Client: The target is the nickel-binding C-terminal domain of a bacterial NikR-type transcription factor.

Its sequence is: MSKRVGFVGIIIEDRKKAAHAVNEILSEHAEIIVARVGLPYRERGCSVITLIVDATTDELGALTGRLGALDGVTVKSGLTKQSPS

The starting antibody Fv, numbered sequentially along each chain, is: VH: QVQLVESGGGVVRPGRSLRLSCAASGFTFSSYDMNWVRQAPGKGLEWVAYISKSSSYIYYRDSVKGRFTISRDDSKNTLYLQMNSLRTEDTAVYYCARTPEFYVRGRPFKVLLDVWGLGTTVTVSS VL: DIVMTQSPLSLSVTPGEPASISCRSSQSVVYYKIINLLDWYLQKPGHSPQLLIYLASNRASGVPDRFSGSGSGTEYTLKISRVEAEDVGVYYCMQSYEVPPTFGQGTKLEIK

Structure prediction before any mutation:
Amino acid sequence: MSKRVGFVGIIIEDRKKAAHAVNEILSEHAEIIVARVGLPYRERGCSVITLIVDATTDELGALTGRLGALDGVTVKSGLTKQSPS
Amino acid sequence: QVQLVESGGGVVRPGRSLRLSCAASGFTFSSYDMNWVRQAPGKGLEWVAYISKSSSYIYYRDSVKGRFTISRDDSKNTLYLQMNSLRTEDTAVYYCARTPEFYVRGRPFKVLLDVWGLGTTVTVSS
Amino acid sequence: DIVMTQSPLSLSVTPGEPASISCRSSQSVVYYKIINLLDWYLQKPGHSPQLLIYLASNRASGVPDRFSGSGSGTEYTLKISRVEAEDVGVYYCMQSYEVPPTFGQGTKLEIK
């Protein structure tokens, strides 16, 4: 299966204290994570993590499935099509 | 509320020195990379210097290297810029700016400016 | 140093109409084939700059969805789908691909 460039958006509700668990999951999937930016969104009581990944659909699904199982965590993701050459 | 407040600007003659401070509040200062950015009157933005968390990596633009020193005191939540041998070209508003928690595989240098201070004015004139 | 060239340098827009600002780099600012190290900032009159878009296309927290960024390689675009009075100011692109990070010269947006 070929790897594709993708994006993952992670929203962490501050009240749920899930940040440590999110960071542990991201650490375990570090091989597919090429970049990440973490921005607090304090006026909405949450934090946003943006990832750029280089992953197969199975690898992305494993990551997003684990993140989405956490209480107070919302995940959106997508992979781009491979460019025609 | 996340805030950065600069101080220490003023009017000085060429060749003199100034020390700028940037007081940080509302976030864990020691966890963030920090920058100085300047803006000459009527001009655009110009990056000046960067210091990583723990002060492990420091970078300067070439025109200030050897004259300016960026430093931080994490116990005081304060960023500093020591400016020696000031020139008229250094006249600007100086902003401190925070880089968020930002990772790029294989790169120690990372600049993204998500929070900016209010600015402090430095005027170097004869 | 990587030179960032913005176009136009000034634009005047009727409220509710779209606006588009381009940014060209003198060399590619793409790292690892997929990471566009290009960001957009807005400086409103009398204020410090604020982050709008990071890594070419991601809106910073609190930025309205009428703002969007696109591009890759050496060509980048900031679009505002419907300009509002609060969007007045100077827009800057910045590359962080190499030291020193460099800004474009700025694009002043005004309301007609």

What is the site like?

Consultant: It is a largely hydrophobic patch of beta sheet, with an exposed strand edge at target V34 to G38. CDR-H3 of VH pairs with that edge through backbone hydrogen bonds, while VL covers the neighboring face, including target V37, L39, T50 and I52. All structures and binding effects here are computed, not measured.

Client: With Y to Q at VH position 103 and V to L at VH 104, does the mutant bind more tightly than its parent, the starting design?

Consultant: No, predicted binding is essentially unchanged, so the parent stays. Q103 keeps the backbone hydrogen bond and packing with target R36, and L104 takes over the tyrosine's contact with target A35, which may compensate. VH R105 loses its hydrogen bond to target I33.

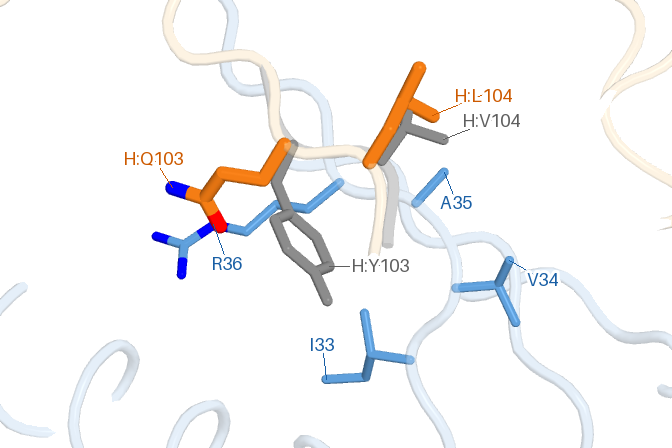
Y to Q at VH 103 and V to L at VH 104 beside target I33 to R36, with old side chains gray, new ones orange and target residues blue. The close-ups each come from a single predicted structure, whose polar contacts are dashed; some don't hold up in repeat predictions, and the text doesn't count them.

Client: True or false: L to F at VH 112 with Y to V at VL 54 would favor binding.

Consultant: False; the pair is predicted to disfavor it. In the parent, framework residue Y54 lies against target V37 and L39 and hydrogen-bonds to T50, while L112 grazes V37. The mutant has no reliable pose, but valine may be too short to cover that patch.

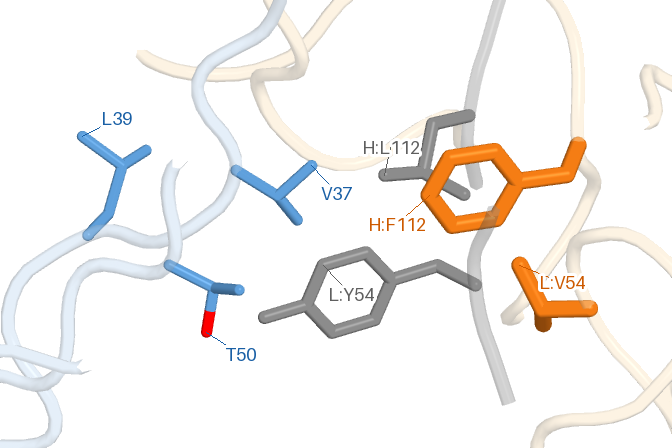
Y to V at VL 54 and L to F at VH 112, with target V37, L39 and T50.

Client: If built, would a mutant with K to V at VH 110 and Y to R at VL 97 beat the parent?

Consultant: Probably not; it is expected to fall far short. Neither CDR3 residue consistently touches the target in the parent, and the mutant's placement is uncertain, so contacts do not explain the loss.

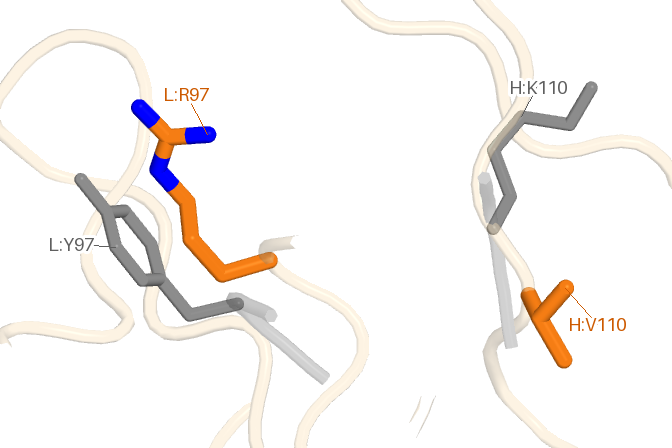
K to V at VH 110 and Y to R at VL 97, with no target residue near enough to draw.

Client: Is R to S at VH 98 with Y to R at VH 103 an upgrade?

Consultant: No, it is a predicted downgrade, with no dependable structure. The parent's R98 only brushes target P40, whereas Y103 rests against target A35 and R36. An arginine beside R36 could be repelled, though losing R98 might also unsettle the base of the loop.

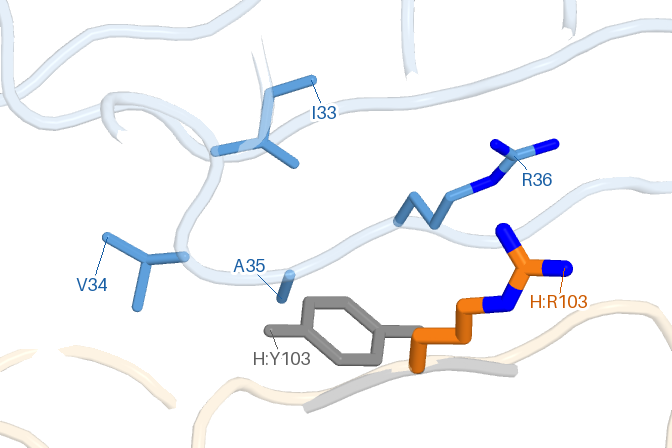
Y to R at VH 103, with target I33 to R36.

Client: Does E to D at VH 101 with F to W at VH 102 tighten binding?

Consultant: No; computed binding is weaker. In the parent, E101 pairs backbone to backbone with target G38, and F102 sits against target V37. Tryptophan may be too bulky, or aspartate may suit strand pairing less well, but there is no trustworthy pose to decide between them.

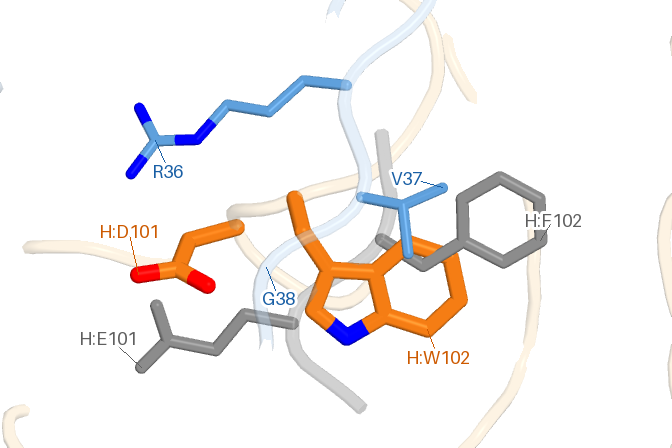
F to W at VH 102 and E to D at VH 101, with target R36, V37 and G38.

Client: True or false: V to A at VH 104 with R to I at VH 105 would help binding.

Consultant: False; it is predicted to hurt greatly, and the pose is unresolved. V104 makes little contact, but R105 hydrogen-bonds to the backbone of target E31 and I33, besides pairing with and leaning on V34. Isoleucine's side chain cannot donate hydrogen bonds, which plausibly contributes.

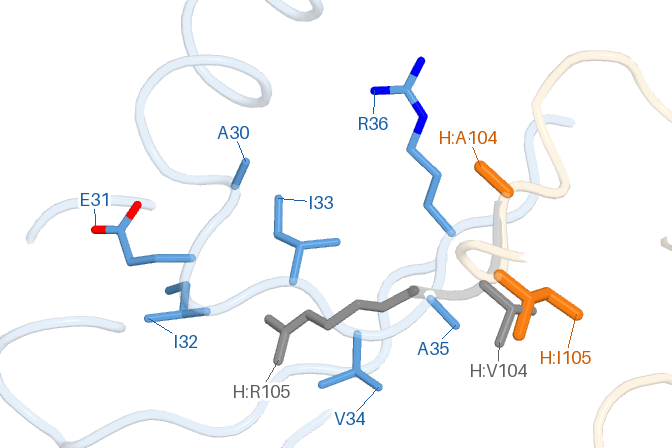
R to I at VH 105 and V to A at VH 104, laid onto the parent's pose beside target A30 to R36.

Client: Would E to H at VH 101 with R to K at VH 105 beat the parent?

Consultant: Most likely, yes, and this predicted gain makes it the new parent. H101 keeps the backbone bond to target G38. K105 keeps the interactions with target E31 and V34 but drops the bond to I33, against which VH Y103 now packs. The loop may sit more snugly, though neither mutation can be credited alone.

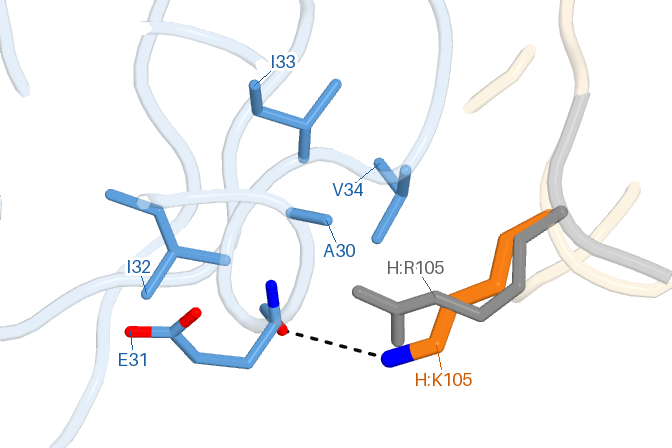
R to K at VH 105, with target A30 to V34.

Client: Is I to V at VL 35 with N to Y at VL 58 an upgrade on that parent?

Consultant: Yes, it is a modelled upgrade, and both carry forward. In CDR-L1, V35 touches target V34, A35 and I52 just as isoleucine does. In CDR-L2, N58 hardly reaches target T50, whereas Y58 lies against both T50 and I52. The ring's wider coverage of the sheet is the likelier cause.

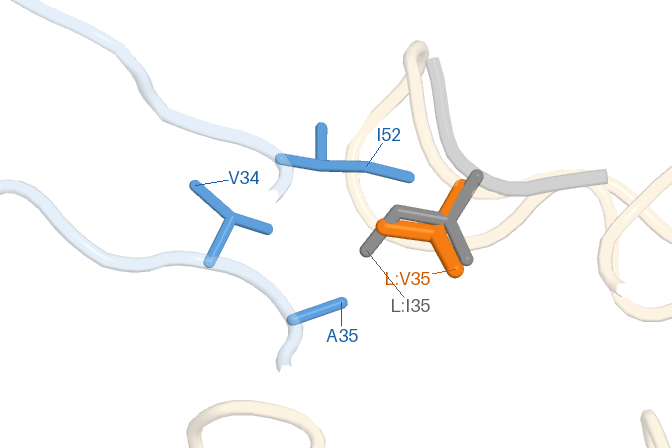
I to V at VL 35, with target V34, A35 and I52.

Client: Does the mutant with Y to M at VH 103 and S to R at VL 61 bind more tightly?

Consultant: No; predicted binding is weaker. M103 holds on to target R36 but trades contact with I33 for A35. R61 still meets target Y41 and gains a salt bridge with E43, but loses serine's hydrogen bond to the P40 backbone. The new charge pair apparently does not repay the losses.

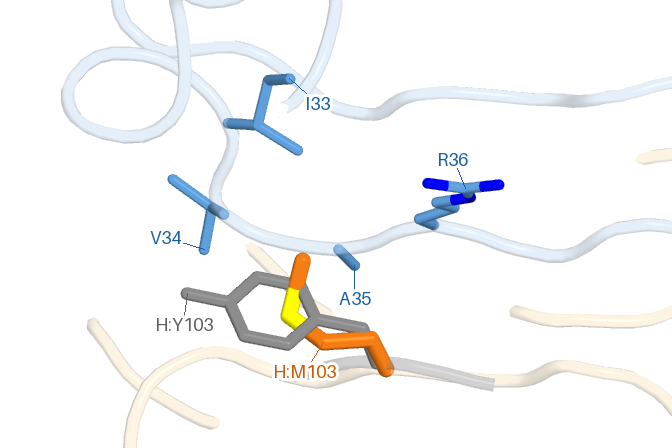
Y to M at VH 103, with target I33 to R36.

Client: True or false: L to Y at VH 112 with D to L at VH 114 would favor binding.

Consultant: False; it is expected to disfavor binding strongly. In this parent, L112 nestles against target V37 and D114 against target L39. The mutant cannot be placed with confidence; tyrosine may crowd the interface, or the loop's base may need its aspartate.

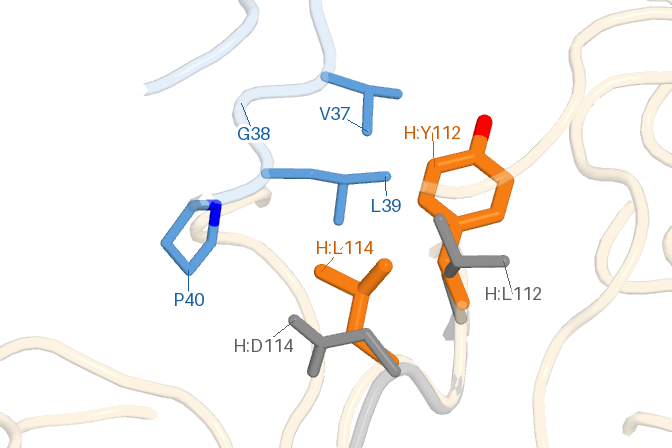
L to Y at VH 112 and D to L at VH 114, laid onto the parent's pose beside target V37 to P40.

Client: Assuming it were built, would P to D at VH 108 with Y to F at VL 54 outdo the parent?

Consultant: Most likely, yes; predicted binding improves, and it becomes the parent. F54 gives up the hydrogen bond to target T50 yet still covers V37, L39 and T50, suggesting that the ring matters more than the hydroxyl. VL Y58 also gains contact with target F7. VH 108 has no lasting contact before or after, though it could act through loop shape.

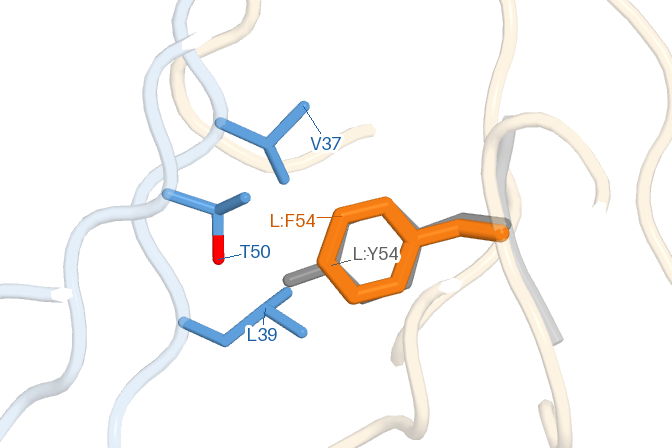
Y to F at VL 54, with target V37, L39 and T50.

Client: Is V to E at VH 104 with F to N at VL 54 an upgrade?

Consultant: No, it is a large predicted downgrade, without a settled pose. Small, polar asparagine probably cannot replace the ring over target V37, L39 and T50. Glutamate would also put a charge where valine skims the nonpolar target V34 and A35.

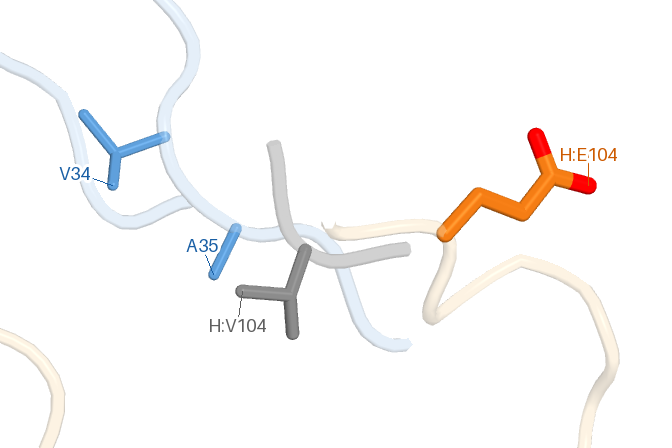
V to E at VH 104, laid onto the parent's pose beside target V34 and A35.

Client: Does P to S at VH 100 with A to D at VL 60 give tighter binding?

Consultant: No; modelled binding is far weaker. P100 presses against target L39, while serine only skims V37 to L39. D60 forms a salt bridge with target R42, replacing alanine's faint contact with L39. Lost packing and a charge near that leucine may outweigh the bridge.

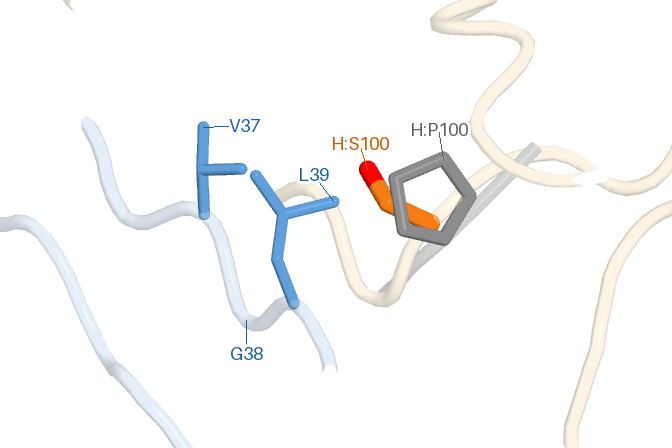
P to S at VH 100, with target V37, G38 and L39.

Client: True or false: H to E at VH 101 with Y to N at VL 58, restoring both starting residues, would favor binding.

Consultant: False; it is predicted to weaken binding. Either residue at VH 101 bonds to the backbone of target G38, but N58 keeps only target T50, losing F7 and I52. That points to the tyrosine's value without isolating it.

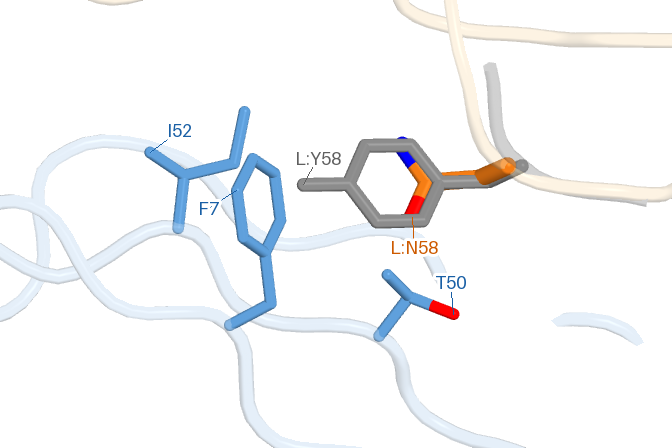
Y to N at VL 58, with target F7, T50 and I52.

Client: Would L to P at VH 112 with S to D at VL 61 beat the parent?

Consultant: Probably not; it is expected to fall far short, and no clear pose emerges. The parent's L112 contacts target V37, and S61 hydrogen-bonds to the target P40 backbone while touching Y41. Proline may distort the loop, and charged aspartate lacks serine's donor hydroxyl.

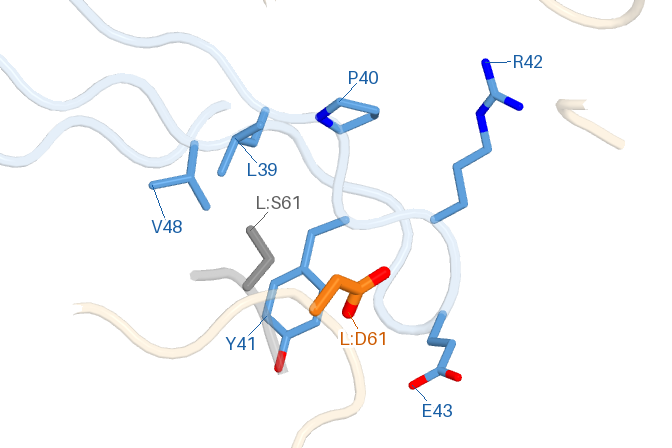
S to D at VL 61, with target L39 to E43 and V48.

Client: Which design is best overall?

Consultant: The one carrying VH H101, K105 and D108 with VL V35, F54 and Y58. It is predicted to bind far better than the start, with a confidently modelled interface.

Its sequence is: VH: QVQLVESGGGVVRPGRSLRLSCAASGFTFSSYDMNWVRQAPGKGLEWVAYISKSSSYIYYRDSVKGRFTISRDDSKNTLYLQMNSLRTEDTAVYYCARTPHFYVKGRDFKVLLDVWGLGTTVTVSS VL: DIVMTQSPLSLSVTPGEPASISCRSSQSVVYYKIVNLLDWYLQKPGHSPQLLIFLASYRASGVPDRFSGSGSGTEYTLKISRVEAEDVGVYYCMQSYEVPPTFGQGTKLEIK

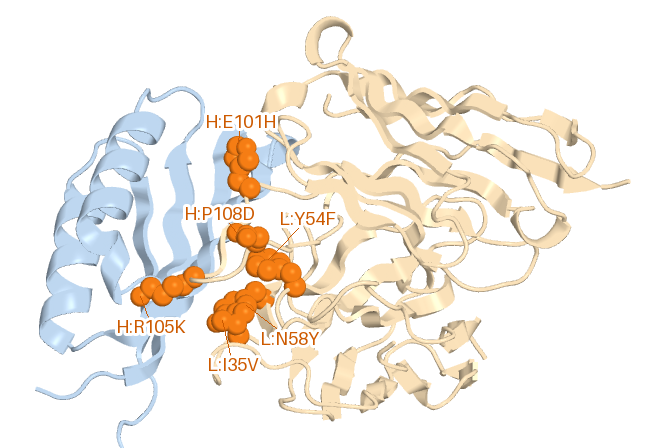
The whole final complex, with the target pale blue, the binder pale orange and side chains that differ from the start as orange spheres.

Client: What does this target want from a binder?

Consultant: The predictions favor backbone pairing along the strand edge and hydrophobic cover over the sheet. VH H101, Y103 and K105 pair with target G38, R36 and V34, with a long hydrogen-bond donor at VH 105 reaching target E31. VH P100, F102 and L112 supply nonpolar packing around target V37 and L39, and VH D114 also meets L39.

In VL, they favor aliphatic side chains at 34 and 35, aromatic rings at 54 and 58, and a small donor at 61. Because the mutations come in pairs, these individual preferences remain inferences. The predictions argue against shrinking VL 54, putting rings at VH 112, adding charge beside the hydrophobic patch, or trading existing contacts for peripheral salt bridges. They also caution against treating VH K110 and VL Y97 as free to change merely because they lack steady contact.